The target was heme-binding protein 2 from Schistosomatidae.

Target sequence: MCSPLYDVLESYESGKVKKGSVRVSKWMGYRNESMTFDEIMEQVEVAFAEKFGSKDCNKYPTVVEIRPSGGPACESLFTVLRHVTDDQIGMKACDKSPHIFQSEWPNFSVYIKRFHLKSIKQDEFMDETKDFIEQLSEGNFNYMPEPYYWIIYDPSLMNGEDGNAEIWLKIE

Starting minibinder: MSEEVRGFEKRYDKLRREWVKLMMDAYLSDGKEREELKRQMAEVQEKVDRELAEVQKTHPGVRPN

Predicted structure:
Amino acid sequence: MCSPLYDVLESYESGKVKKGSVRVSKWMGYRNESMTFDEIMEQVEVAFAEKFGSKDCNKYPTVVEIRPSGGPACESLFTVLRHVTDDQIGMKACDKSPHIFQSEWPNFSVYIKRFHLKSIKQDEFMDETKDFIEQLSEGNFNYMPEPYYWIIYDPSLMNGEDGNAEIWLKIE
Amino acid sequence: MSEEVRGFEKRYDKLRREWVKLMMDAYLSDGKEREELKRQMAEVQEKVDRELAEVQKTHPGVRPN
């Protein structure tokens, strides 16, 4: 069973908003600035399957780091991250794909909104992110507007839980 | 840090928050509404560029982040 990504520090709004301390952790990332959300979510599956084979059982949680962009379609820059196992730490990330890399996260604090995602679609995440930002602004919370994060949890672990996805906004 | 740089950072942060909200609204919209929101984004970006240029006259190492 995987360890939680963060420790809950505080809860607000009757538990609808949480403040968390993200644990130091290591990630395998996939980044391609030319890809839409749908494209990168599909391509990360191909890239990681080729790199790690069927041994990879840490598909969840999947973290998407978003940096907003003012391009013609209001597209964003997406980075998809998954936890590395001990076996994966020993493998070279930069094989024949310049888009795969390893990253180590320091400890940092985030505001967290947990919710039920109907499908893995950018529109639903954007709508929830907009609502969360409005909520935090109205409450005078001290958040950073970018980058922000979308977290997708294993659907099989979410039966009876209060959500299968999260949005994180870093605290200033 | 000088008060000029602190003042810039506060104004930049406010403008950047406004820009992000407009971008999300534009993404979730279409047609003429989206084009209007994009125009507002451009106006906010112009203010950001002006602020940066002004602070860089006396503090040329200052960069947005």

All structures and changes in binding described here were computed predictions, not measurements.

The first candidate carried Y27M in the binder's first helix, where Tyr27 hydrogen-bonded to the target's Gln122 and Asp123 and lay against both and Met126. Computed binding went down, and the starting design remained the incumbent, the best design so far. Met27 could not be placed reliably, but a flexible chain may have been a poor substitute for a broad ring.

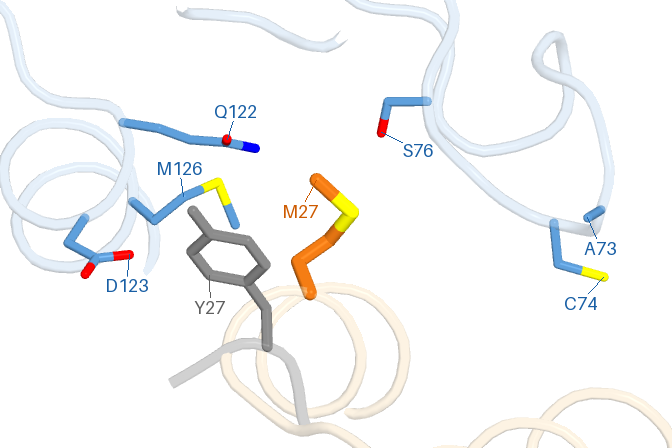
Y27M, with the old side chain in gray, the new one in orange and target residues, including Gln122, Asp123 and Met126, in blue. Each close-up shows one of several predicted models, with close polar atoms joined by dashes; the text counts only contacts that most of the models share.

R17W, in the same helix, replaced an arginine that hydrogen-bonded to the backbone of target Tyr143 and rested against that residue and Pro145. The candidate scored far below the incumbent. No dependable binding geometry emerged; plausibly, rigid tryptophan could not reproduce arginine's long polar reach.

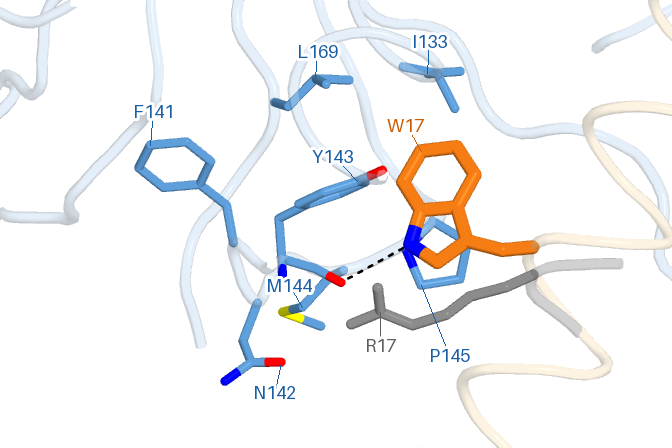
R17W beside target Tyr143, Met144 and Pro145.

In the second helix, K38Q changed a lysine that hydrogen-bonded to the backbone of the target's Pro72 and touched its Cys74. Computed binding held about level, and the swap was not kept. Gln38 made no lasting target contact, suggesting that the lysine's contacts contributed little.

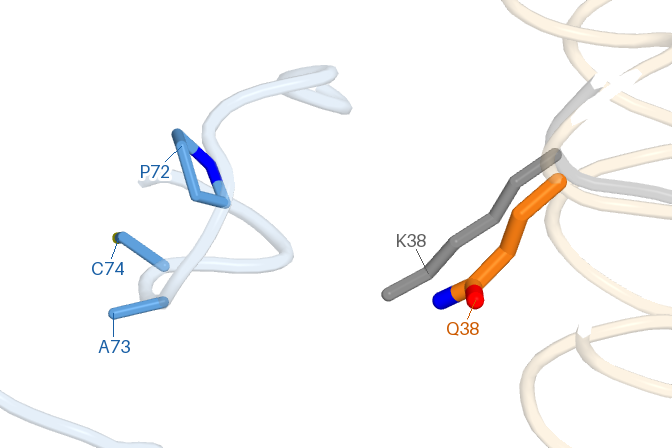
K38Q near target Pro72, Ala73 and Cys74.

Y27W enlarged the ring that met target Gln122, Asp123 and Met126. It scored about even with the incumbent, which stayed. The binder shifted, setting Trp27 against target Pro72, Met126, Thr129, Lys130 and Ile133. Binder Arg16 gained a hydrogen bond to the backbone of target Pro68, while binder Arg17 lost its bond to target Tyr143. Gains and losses apparently balanced.

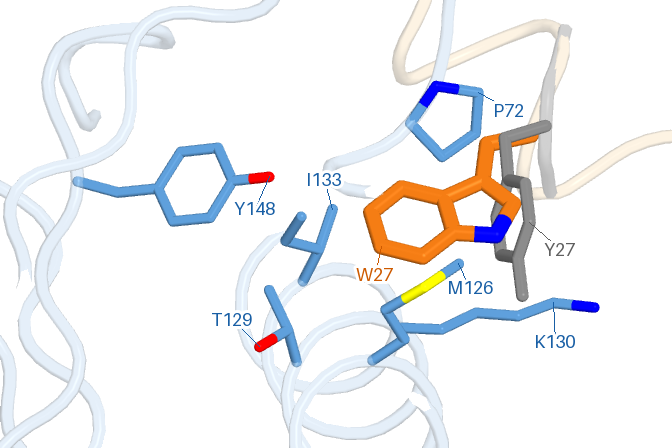
Y27W with target Pro72, Met126, Lys130 and Ile133, the old binder overlaid on the new pose.

M24Q put an amide in place of a first-helix methionine nestled among target Met126, Thr129, Lys130, Ile133 and Tyr148. The swap was predicted to destabilize the complex greatly. The resulting pose was uncertain, but burying a polar group against this largely nonpolar patch probably cost water contacts that nothing replaced.

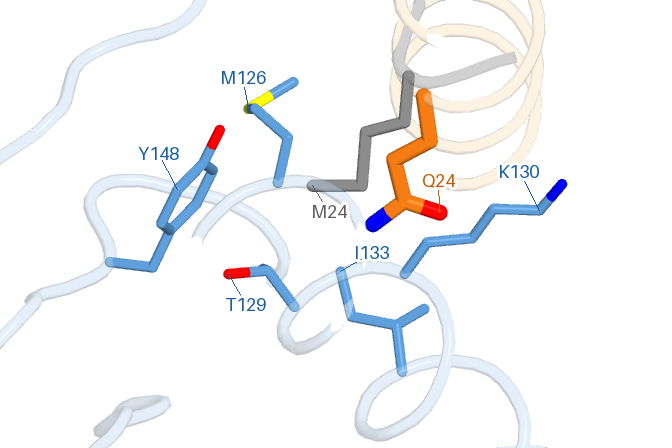
M24Q overlaid on the earlier design's pose, among target Met126, Ile133 and Tyr148.

M24Y offered the same methionine's neighbors an aromatic ring. Computed binding fell sharply. Tyr24 had no trustworthy placement, and its ring was perhaps too bulky and stiff for the space.

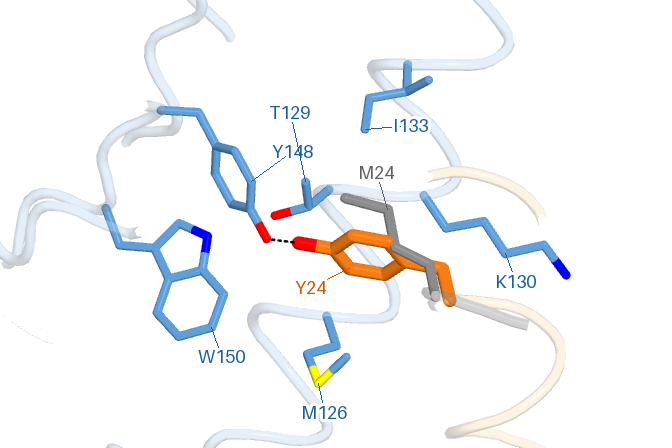
M24Y with target Met126, Ile133, Tyr148 and Trp150.

One helical turn along, L28M exchanged a leucine that leaned on target Met126 and Asp127. Predicted stability was essentially unchanged, and leucine stayed. Met28 touched only Asp127, so the contact with Met126 seemed dispensable at this position.

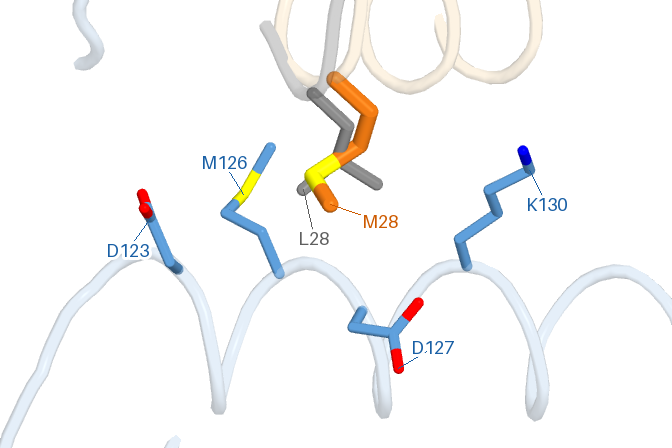
L28M beside target Met126 and Asp127.

M23N replaced a first-helix methionine lying against target Pro68 and Met126. This candidate scored above the incumbent and took its place. Asn23 gave up both contacts and hydrogen-bonded to the backbone of target Ser69. Loops often leave backbone groups available for bonding, which may explain why a short amide suited this spot.

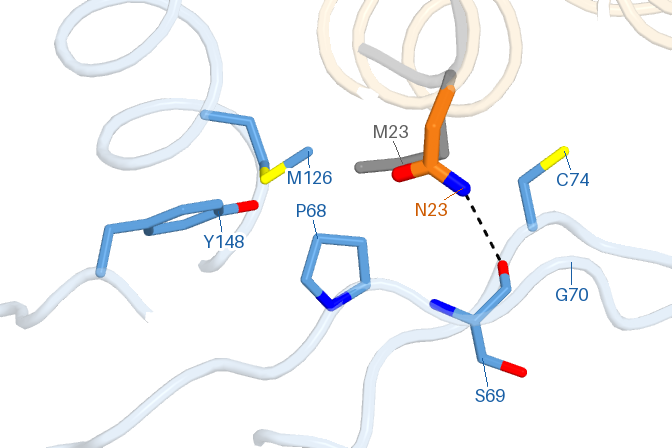
M23N near target Pro68, Ser69 and Met126.

R17W was then made with Asn23 in place. Here binder Arg17 hydrogen-bonded to both the backbone and side chain of target Tyr143, touched target Pro145 and formed a salt bridge with target Glu172. Computed binding dropped steeply. No reliable pose was found, and losing the charge along with those bonds was a likely cause.

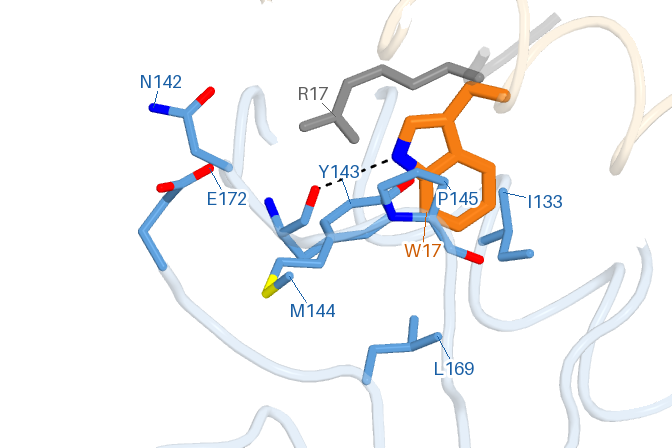
R17W with target Tyr143, Pro145 and Glu172.

Y27N substituted a small amide for the tyrosine that covered target Gln122, Asp123 and Met126. The prediction was a strongly destabilized complex. Its geometry was unresolved, but asparagine, though able to hydrogen-bond, presumably lacked the ring's reach and surface.

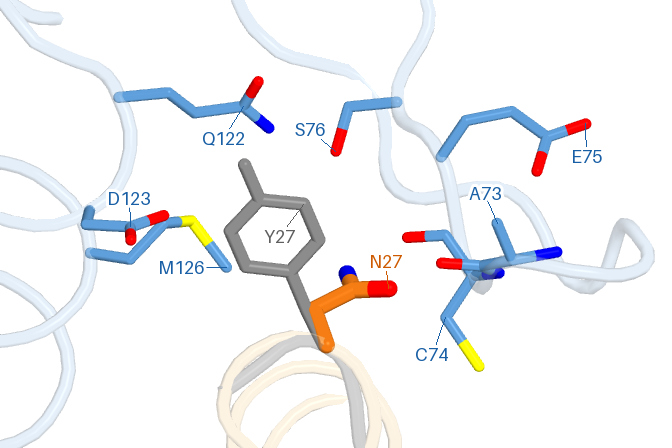
Y27N overlaid on the earlier design's pose, near target Gln122, Asp123 and Met126.

D13N neutralized a first-helix aspartate that sat close to another negative charge, target Glu172. Computed binding went up substantially, and the design with Asn13 and Asn23 became the incumbent. Asn13 hydrogen-bonded to Glu172 and settled against it and target Met144. Asparagine has nearly the shape of aspartate but can donate hydrogen bonds, so the swap probably turned a repulsion into an attraction.

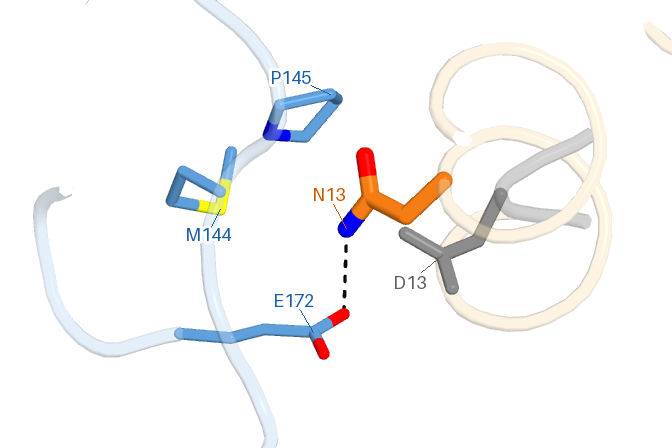
D13N beside target Met144, Pro145 and Glu172.

V48A trimmed a second-helix valine that had no persistent contact with the target. The candidate scored about the same as the incumbent and was set aside. Ala48 made no regular contact either, consistent with a position outside the interface.

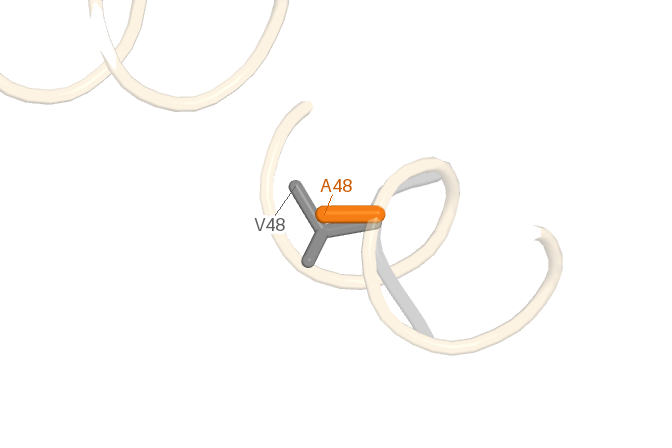
V48A, with no target residue near enough to draw.

Y27F removed the hydroxyl from the tyrosine that hydrogen-bonded to target Gln122 and Asp123. Computed binding hardly moved, and tyrosine was retained. Phe27 lost the hydrogen bonds but still lay against both residues and target Met126. This clean comparison suggested that the ring supplied most of the position's value.

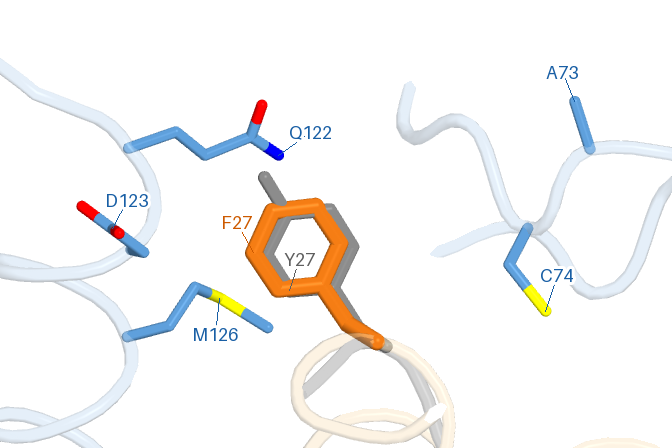
Y27F with target Gln122, Asp123 and Met126.

K38F replaced the lysine that touched target Pro72 and Cys74 and bonded to the proline's backbone. The swap was predicted to leave stability much as it was, and was not carried forward. Phe38 only grazed Pro72, so, as with K38Q, the lysine's contacts appeared expendable.

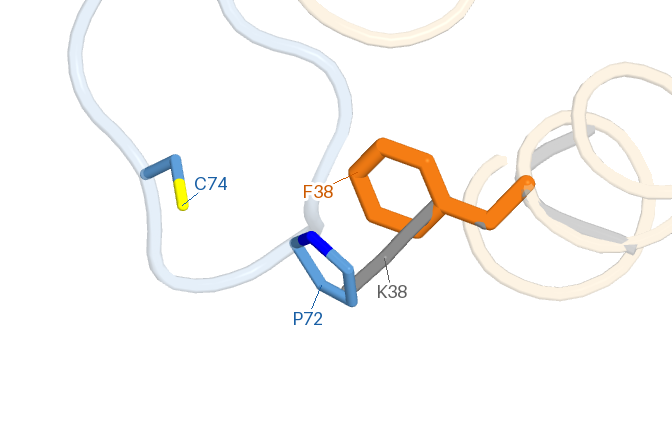
K38F near target Pro72 and Cys74.

R34P introduced proline into the second helix, at an arginine that just brushed target Ala73. It scored below the incumbent. Pro34 had no sustained target contact. Binder Lys38 lost its hydrogen bond to target Pro72 and its contact with target Cys74, although binder Leu28 now reached target Lys130. Proline lacks the backbone NH that helices use for hydrogen bonding, and may have disturbed the local structure.

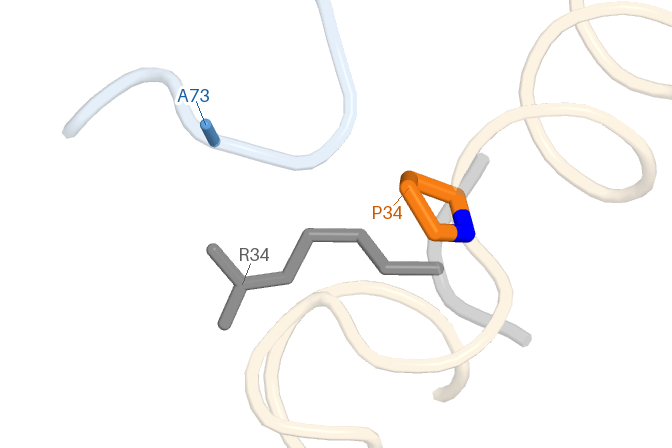
R34P beside target Ala73.

M24I placed a branched hydrophobic residue where methionine touched target Met126, Thr129, Lys130, Ile133 and Tyr148. The swap was predicted to stabilize the complex, and Ile24 joined Asn13 and Asn23 in a new incumbent. Of those target neighbors, Ile24 kept only Met126 and Lys130, while binder Val20 gained contact with target Glu146. These contacts did not readily explain the gain; perhaps isoleucine stayed nonpolar and compact while giving up less flexibility on binding.

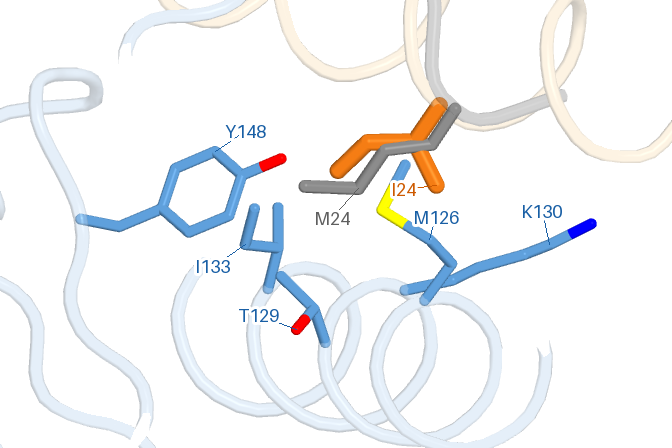
M24I among target Met126, Thr129, Lys130, Ile133 and Tyr148.

Next door, D25E lengthened an aspartate that formed a salt bridge with target Lys130. Computed binding showed no real change, so aspartate remained. Glu25 lay against Lys130 without the bridge and approached the like charge of target Glu134. Binder Ile24 picked up target Thr129 and Tyr148, but binder Lys21 and Ala26 lost their respective contacts with target Ser137 and Cys74. The changes may have offset one another.

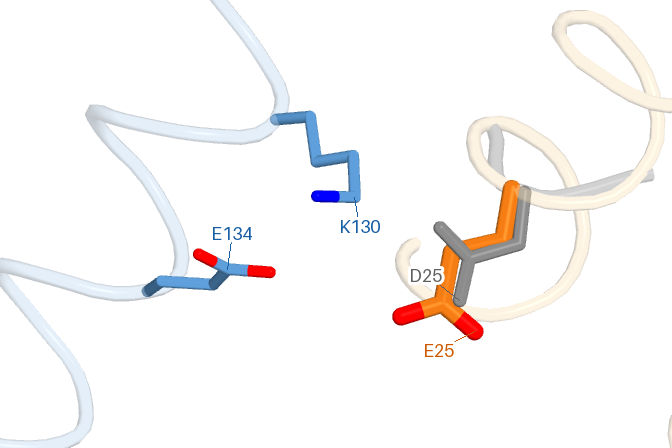
D25E with target Lys130 and Glu134.

Y27Q exchanged the tyrosine that now hydrogen-bonded to target Asp123 while covering it, Gln122 and Met126. Computed binding went down. Gln27 touched target Cys74 and Met126 and hydrogen-bonded to target Ser76. Binder Met41 also gained contact with Cys74, while binder Ala26 lost it and binder Lys38 stopped resting on target Pro72. The new interactions apparently did not repay the loss of the ring.

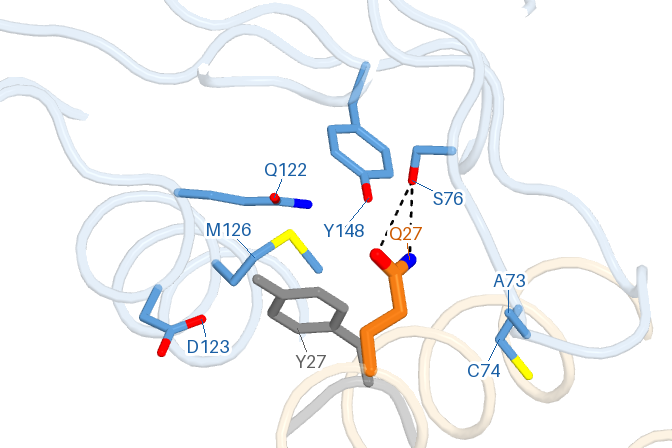
Y27Q near target Cys74, Ser76, Asp123 and Met126.

E9N removed the charge from a first-helix glutamate that only skimmed target Glu172. The candidate scored roughly level with the incumbent and was not adopted. Asn9 formed no stable target contact. Unlike position 13, this site was probably too peripheral for its charge to matter.

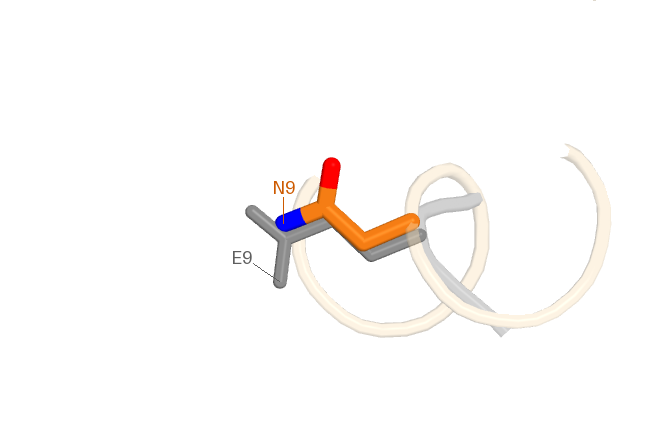
E9N, with no target residue close enough to show.

The best design overall carried D13N, M23N and M24I. Its computed binding stood far above that of the start, and its interface was predicted with confidence.

Final sequence: MSEEVRGFEKRYNKLRREWVKLNIDAYLSDGKEREELKRQMAEVQEKVDRELAEVQKTHPGVRPN

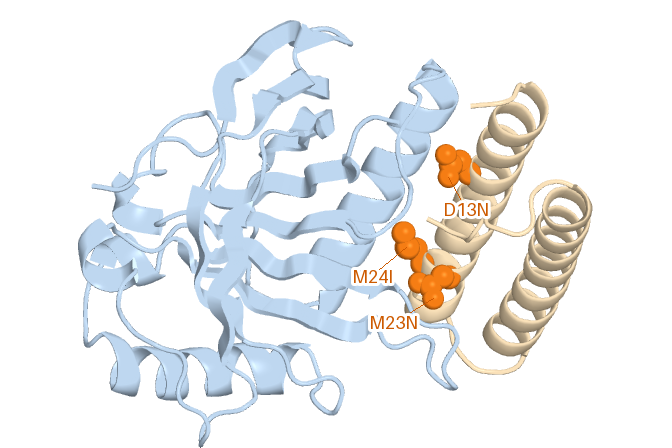
The whole final complex, with the target in pale blue, the binder in pale orange and the side chains changed by D13N, M23N and M24I as orange spheres.

The predictions favored an interface carried mainly by the binder's first helix. Position 13 preferred a neutral hydrogen-bond donor facing target Glu172, and position 17 a long, positive arginine reaching target Tyr143 and Glu172. Position 23 favored a short amide for the backbone of target Ser69. Against the target helix bearing Met126, position 24 called for an aliphatic side chain, with isoleucine the best tried, and position 27 for an aromatic ring: tyrosine, phenylalanine or, with a shifted pose, tryptophan. Binder Arg16 also paired with target Glu146, and binder Trp19 and Val20 rested on the target loops at Pro68 and Pro145, though no swap tested their importance.

Binder positions 9, 25, 28, 38 and 48 tolerated the swaps tried without gaining from them. The predictions argued against a negative charge at 13, tryptophan at 17, a polar amide or bulky ring at 24, loss of the ring at 27, and proline at 34 in the second helix, even though that position scarcely met the target.